# Side-chain swaps in a minibinder against a Chromatiaceae nucleic acid-binding protein

The target is a nucleic acid-binding protein from Chromatiaceae, or possibly one domain of it. Its largely helical site combines hydrophobic and charged side chains.

Target sequence: MPDTICNTSPLIALDNIGLLGLLEGVYGRVLVAEEVRNEFGSGLPGWIDVVPVQNRNLIRALQLSIDLGESATLALAMERQDARVILDDLKGRKAAQRLGVSFTGLLGVAIKGKQMGVIESVDNVMTRLKQEAPTQSVGASWGEPQGAQR

Starting 74-residue minibinder: MSRRERRREIVEELKRAARGLEKLDPKYARKIIAIAESGKLKDDELENAILDAEDVLQENGDVKELFKEIKKLL

Folding the sequences together gives this model.
Amino acid sequence: MPDTICNTSPLIALDNIGLLGLLEGVYGRVLVAEEVRNEFGSGLPGWIDVVPVQNRNLIRALQLSIDLGESATLALAMERQDARVILDDLKGRKAAQRLGVSFTGLLGVAIKGKQMGVIESVDNVMTRLKQEAPTQSVGASWGEPQGAQR
Amino acid sequence: MSRRERRREIVEELKRAARGLEKLDPKYARKIIAIAESGKLKDDELENAILDAEDVLQENGDVKELFKEIKKLL
């Protein structure tokens, strides 16, 4: 089974709606880079493993194009034999594609959660993610417009 | 291919993907179809949505070949 490595933004988004446990329900154990743990800023549940990235020069190189959490997430994924990353941002996803790193997003997580019976409604989860996360990167990926943001 | 033509093709693929979700979550599928038809998505939002659709539909195999062609447009 592939390692599942989560970026900062999806962690914060799920935490904001009280559904961080969706990740455990779908994947069991989840990895995060130390840089992601630091950006999250709060304590992490025991089913999230914090793993140091060995190739720190790769993090610095990727940071020319994408943010620190994404850079560390992708660098960690490249150190694993078989890994998938959770990313919602387009720039991070384009970087993953160029590096050959498999990715999913919060929509994919919600769909798997529905299929496994962890959640009852994809629509409910995606609506809550959009309402509690005012950024256009979360919940907007399936074509929800950036609504009436001020 | 022009930007407008690329957008139309991406929108139709989003609608196809959303129809593939109808049995799983019909309310969400209908919402995505309506949003795709609205014409209100920015280019980056459309690109990101097609990447989500590709991820979601890999288990349903039927559209993998079509997403390969769409990726050439992105």

All structures and binding changes here are computed, and none is confirmed by measurement.

## Round 1

The swap is N to Y at position 60, and the predicted hold on the target tightens. In binder helix 3, N60 has no lasting partner, whereas the longer tyrosine hydrogen-bonds to target Q115. The added reach probably explains the gain, and Y60 is kept.

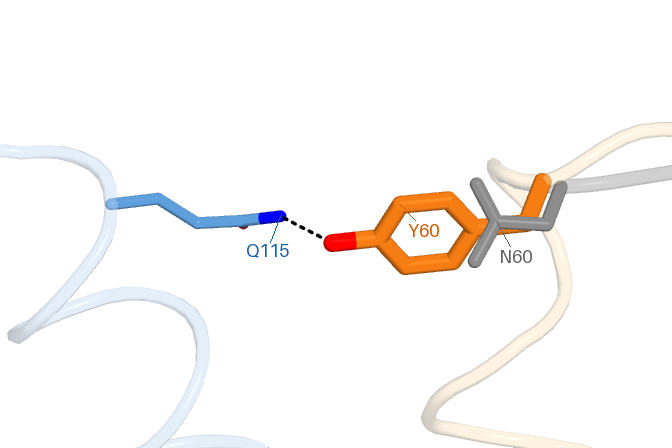
N to Y at position 60 beside target Q115, with the old side chain gray, the new one orange and target residues blue. In every panel, a dashed line is a polar contact in that particular model; the discussion ignores those that don't recur across predictions.

## Round 2

When Y to E at position 28 enters the running best, predicted binding weakens greatly. The helix 2 tyrosine rests against target L107, V122, D123 and M126, while the glutamate variant cannot be placed reliably. Trading a ring for an acid near target D123 may be costly in this background. Y28 stays.

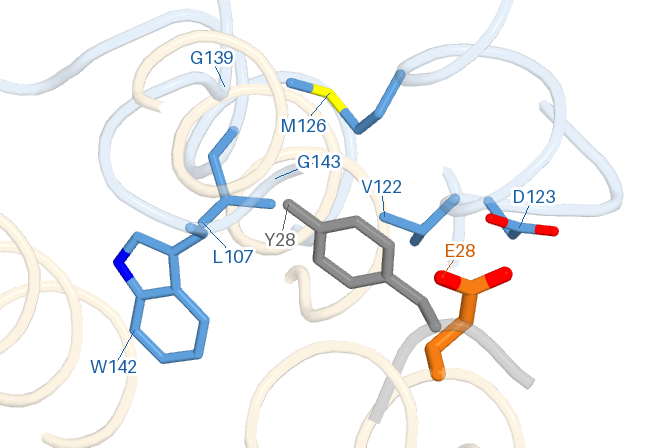
Y to E at position 28, laid onto the earlier pose, with target L107, V122, D123 and M126.

## Round 3

The variant with K to E at position 27, D to E at 52 and D to S at 55 outperforms the running best in predicted binding. Binder E52 retains the salt bridge to target R93, gains hydrogen bonds to the backbone of L106 and L107, and no longer crowds the acidic D88. Binder S55 exchanges target T104 for F103, while binder E27 sits near the like-charged target D123. The pose shifts, and binder L24 loses target K114 and Q115. All three swaps carry forward, their contributions unresolved.

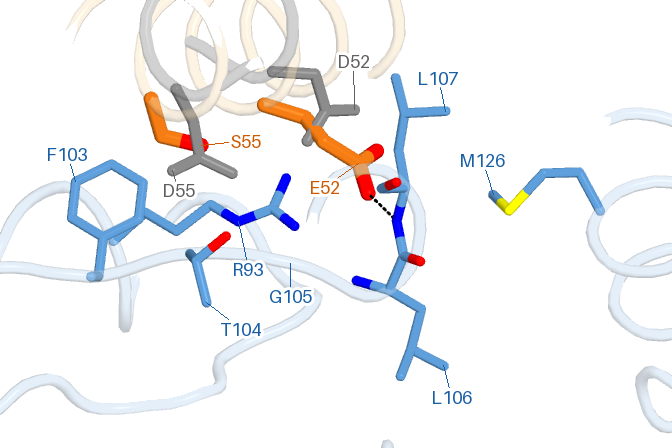
D to E at position 52 and D to S at 55, with target R93, F103, L106 and L107.

## Round 4

For Y to W at position 28, E to A at 47 and N to W at 48, predicted binding is sharply down. No dependable pose emerges. Alanine cannot make binder E47's salt bridge to target K94, and tryptophan may not fit where binder N48 hydrogen-bonds to target R93 and the backbone of D88 and L90. The swaps are dropped.

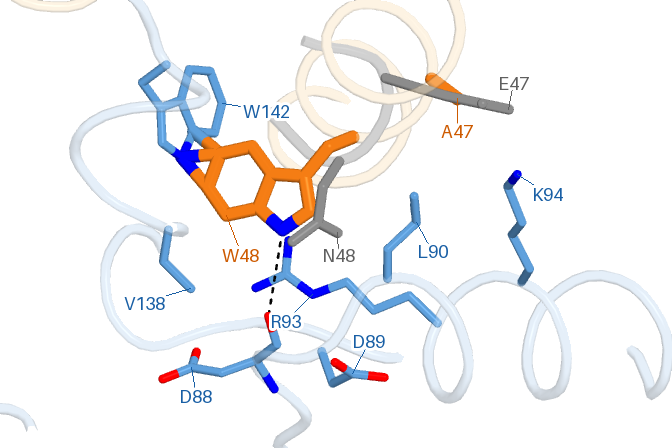
N to W at position 48 and E to A at 47, with target D88, L90, R93 and K94.

## Round 5

Bearing I to Y at position 32, V to F at 56 and Y to F at 60, the binder is predicted to bind much less strongly. The rings at 32 and 56 add packing against target W142 and I111, respectively, but hydrogen bonds to target Q115, L90 and L106 disappear. Extra bulk may disturb the polar fit, and none is kept.

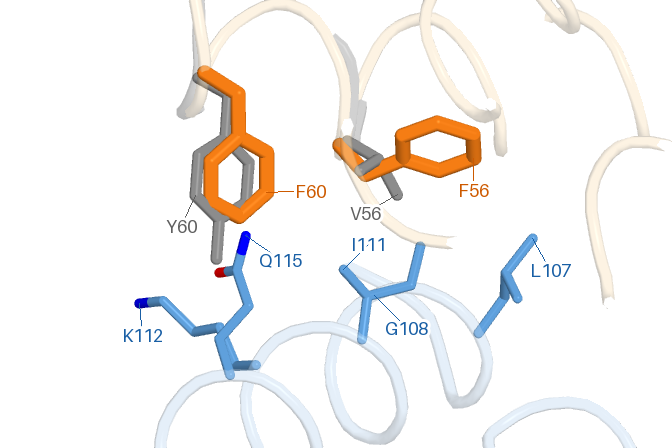
Y to F at position 60 and V to F at 56, with target L107, I111 and Q115.

## Round 6

Taken together, K to L at position 31, N to Y at 48 and L to Q at 51 are expected to loosen binding greatly. The modelled placement becomes uncertain. Binder K31's salt bridge to target D123, binder N48's hydrogen bonds and binder L51's packing against target R93 and F103 are all plausible losses. The running best stands.

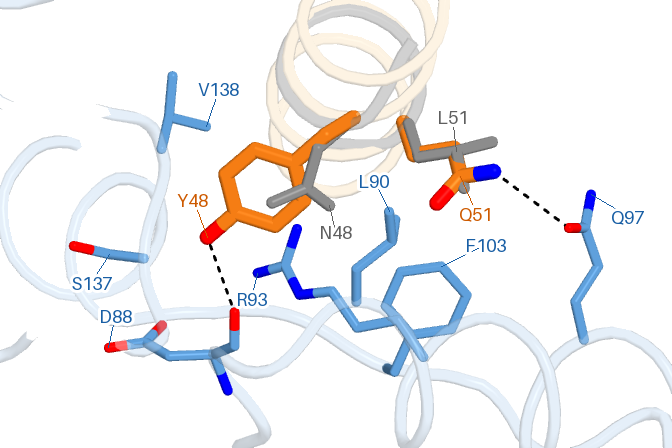
N to Y at position 48 and L to Q at 51, with target D88, L90, R93 and F103.

## Round 7

The swaps are I to L at position 10, R to V at 16 and Q to E at 58, and the predicted hold is tighter. None touches the target steadily, before or after, and binder K31 loses its hydrogen bond to target T127. The contacts do not explain the gain. All three carry forward.

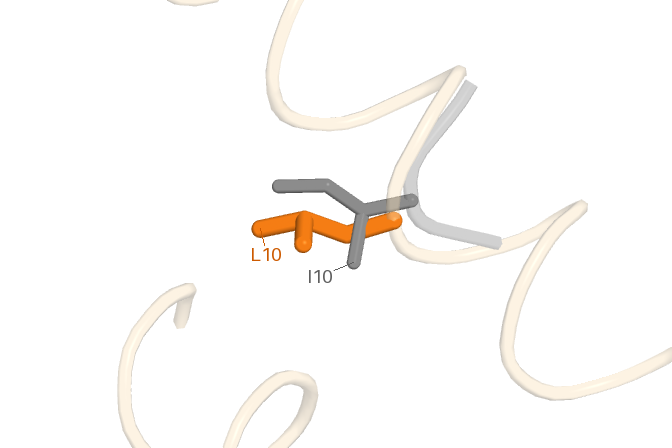
I to L at position 10, with no target residue near enough to draw.

## Round 8

When I to L at position 35, S to Q at 55 and D to N at 62 are introduced, predicted binding weakens. Binder L35 reaches target W142, binder Q55 hydrogen-bonds to target T104, and position 62 remains unengaged. However, binder L51 leaves target R93 and F103, which may outweigh these additions. The set is discarded.

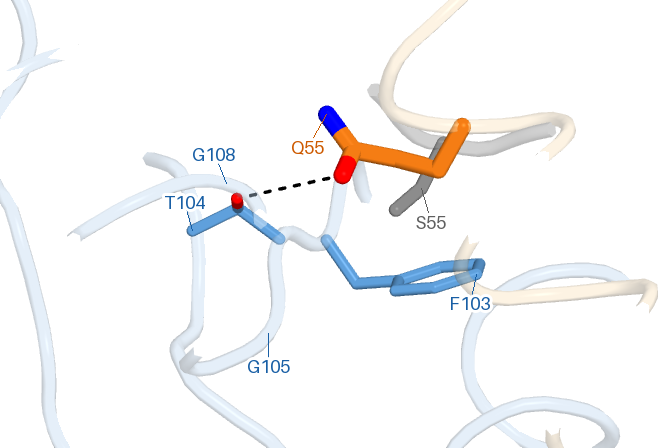
S to Q at position 55, with target F103 and T104.

## Round 9

The variant with Y to E at position 28 roughly matches the running best in predicted binding. Glutamate gives up target L107 and M126 but hydrogen-bonds to the backbone of target D123, despite their like charges. The contrast with round 2 suggests that the intervening swaps reduce reliance on the ring. Y28 remains.

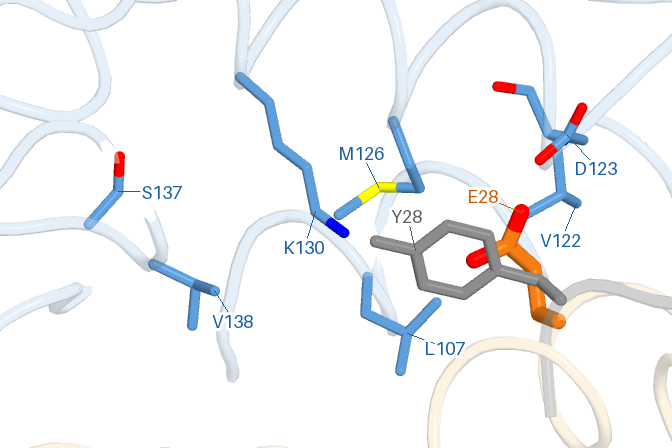
Y to E at position 28, with target L107, V122, D123 and M126.

## Round 10

For L to R at position 51, predicted binding falls steeply. Arginine keeps leucine's contacts with target R93 and F103 and adds a hydrogen bond to Q97, but it brings positive charge beside target K94. Repulsion probably dominates, and leucine is retained.

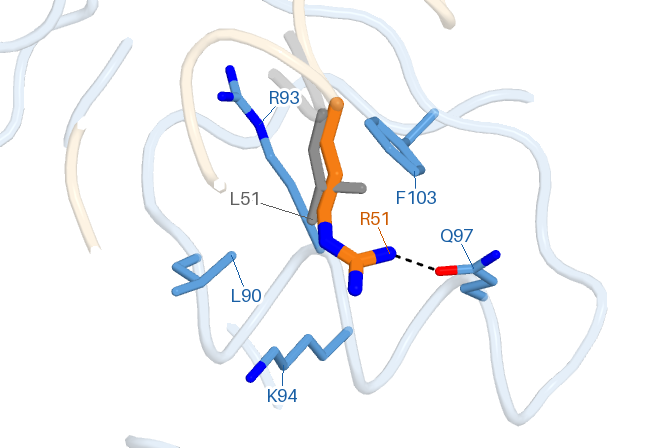
L to R at position 51, with target R93, K94, Q97 and F103.

## Round 11

With L to P at position 51, E to H at 59 and Y to I at 60, the binder is predicted to bind far more weakly. It finds no credible pose. Proline may distort helix 3, and histidine is unlikely to replace binder E59's salt bridges to target R84 and K112. Nothing carries forward.

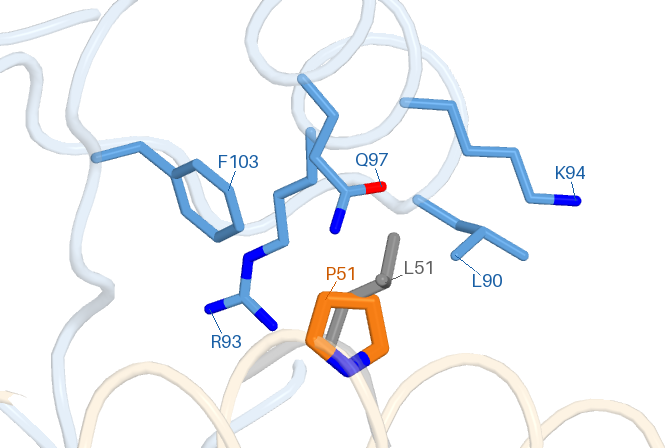
L to P at position 51, with target R93 and F103.

## Round 12

Together, Y to R at position 28, S to G at 55 and I to K at 70 are expected to loosen binding. Binder R28 forms a salt bridge with target D123, but glycine only grazes target F103, the pose moves, and binder A49 loses target W142. Position 70 stays off the interface, though it could affect the fold. The set is dropped.

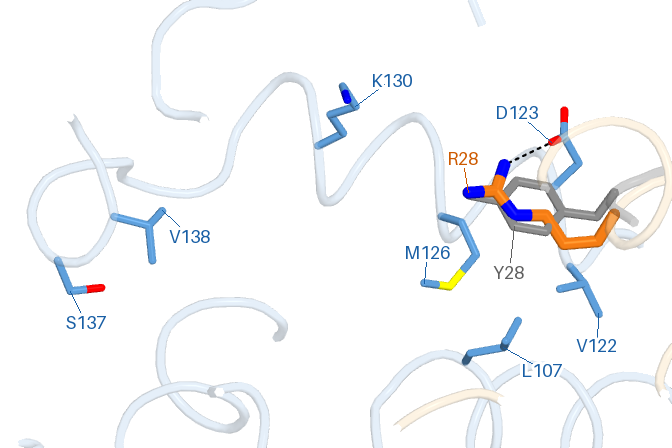
Y to R at position 28, with target L107, V122, D123 and M126.

## Round 13

The swap is E to V at position 52, and the predicted hold is far looser. No reliable pose remains. Valine cannot reproduce glutamate's salt bridge to target R93 or its backbone hydrogen bonds, and its branched shape may suit this helical position poorly. E52 stays.

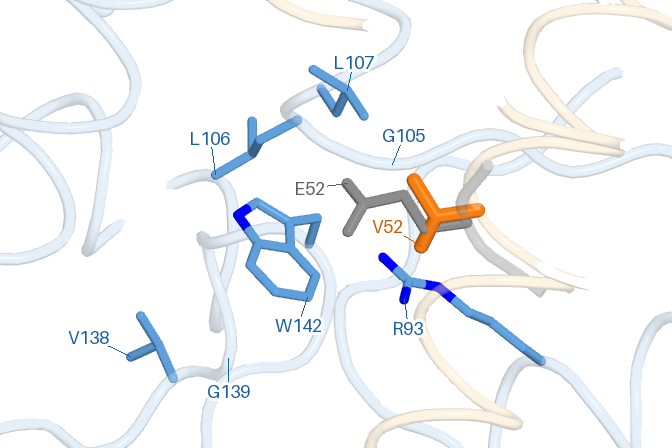
E to V at position 52, with target R93, L106 and L107.

## Round 14

When A to L at position 49, E to D at 52 and Y to N at 60 are introduced, predicted binding is essentially unchanged. Aspartate preserves the bridge to target R93 without the backbone bonds, leucine loses target W142, and asparagine only brushes target Q115. New contacts with target T127 and I111 may compensate. The swaps are not adopted.

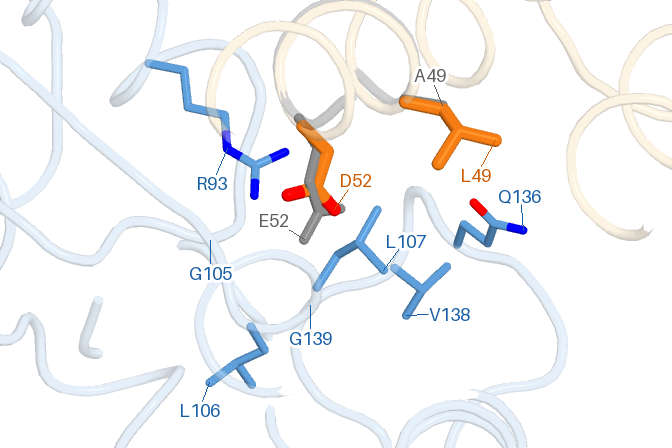
E to D at position 52 and A to L at 49, with target R93, L106 and L107.

## Round 15

The variant with I to L at position 35, E to A at 52 and Y to F at 60 parallels the running best in predicted binding. In a shifted pose, alanine meets target W142, binder F60 and V56 reach target I111, and position 35 stays unengaged. Glutamate's polar bonds thus appear replaceable here, so their loss may not fully explain the valine result. The running best is retained.

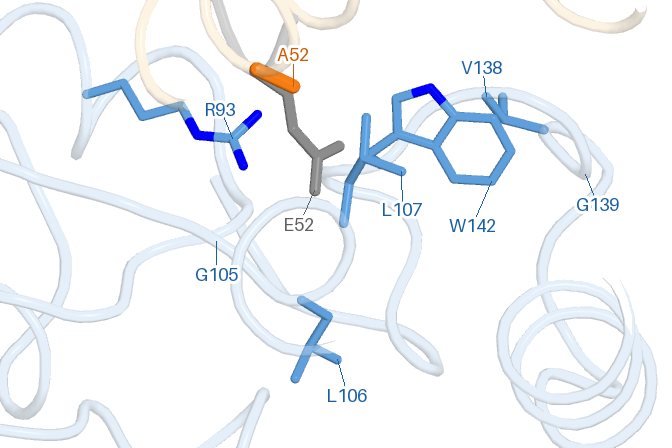
E to A at position 52, with target R93, L107 and W142.

## Round 16

For K to H at position 31, I to H at 35 and E to F at 45, predicted binding drops sharply. Binder K31's salt bridge to target D123 becomes a hydrogen bond. The other two positions, previously unengaged, skim target W142 and touch S141, respectively. The lost charge pair may contribute, and all three swaps are discarded.

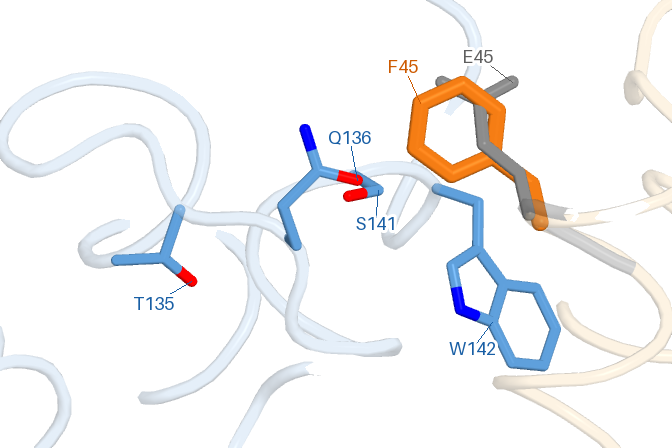
E to F at position 45, with target S141 and W142.

## Round 17

Bearing L to Q at position 24, S to Q at 55 and Y to F at 60, the binder is predicted to bind much less strongly. Position 24 still touches target I111, and phenylalanine packs more broadly. As in round 8, binder Q55 bonds to target T104 while binder L51 loses its packing, suggesting that glutamine displaces the leucine. None is kept.

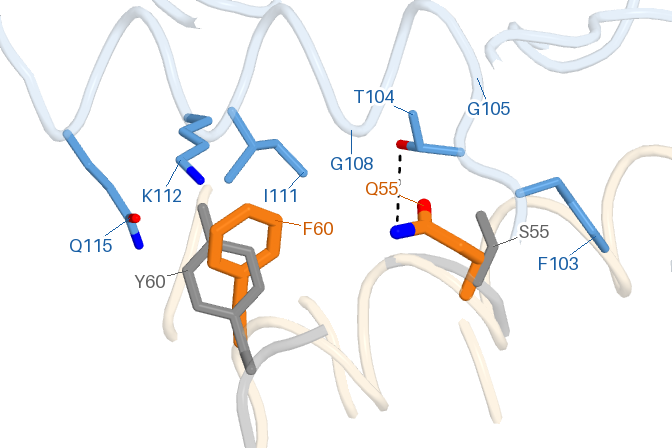
Y to F at position 60 and S to Q at 55, with target F103, T104, I111 and Q115.

## Round 18

In combination, V to I at position 56, E to P at 59 and Y to F at 60 are expected to weaken binding. The pose shifts and isoleucine adds target G108 and I111, but positions 59 and 60 disengage. Lost salt bridges and a helical proline are plausible causes. The set is dropped.

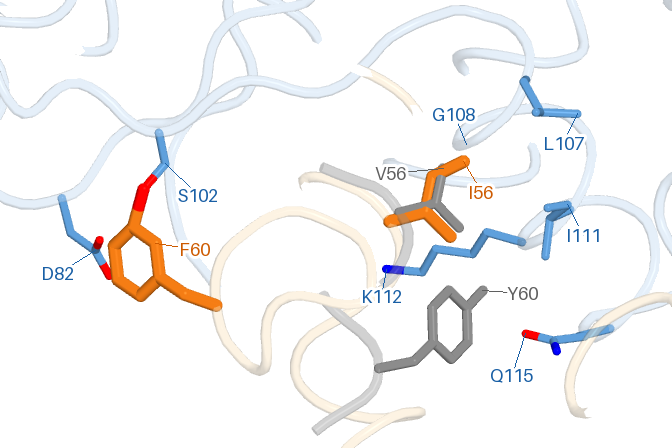
V to I at position 56 and Y to F at 60, with target L107, G108, I111 and Q115.

## The final design and what the predictions favor

The overall best is the round 7 design, which combines the swaps of rounds 1, 3 and 7 and is predicted to bind far better than the start.

Final sequence: MSRRERRRELVEELKVAARGLEKLDPEYARKIIAIAESGKLKDDELENAILEAESVLEEYGDVKELFKEIKKLL

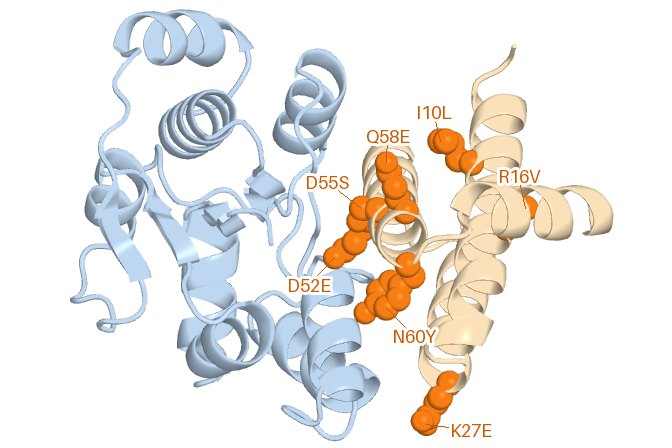
The final complex, with the target pale blue, the binder pale orange and side chains that differ from the start as orange spheres.

The predictions favor an interface carried by binder helix 3. It presents leucine at 51 to target R93 and F103, asparagine at 48 to the backbone around target D88, and acids at 47 and 59 to target K94, R84 and K112. Glutamate at 52, a small serine at 55 and tyrosine at 60 complete this face, although some combinations tolerate aspartate or alanine at 52 and other residues at 60. In helix 2, the predictions favor lysine at 31 opposite target D123 and tyrosine at 28, whose importance depends on the background.

Single swaps argue most clearly against arginine at 51 and valine at 52. Grouped swaps also caution against large rings at 48, glutamine at 55 and proline in helix 3, and against adding contacts at the expense of the binder's L51 packing.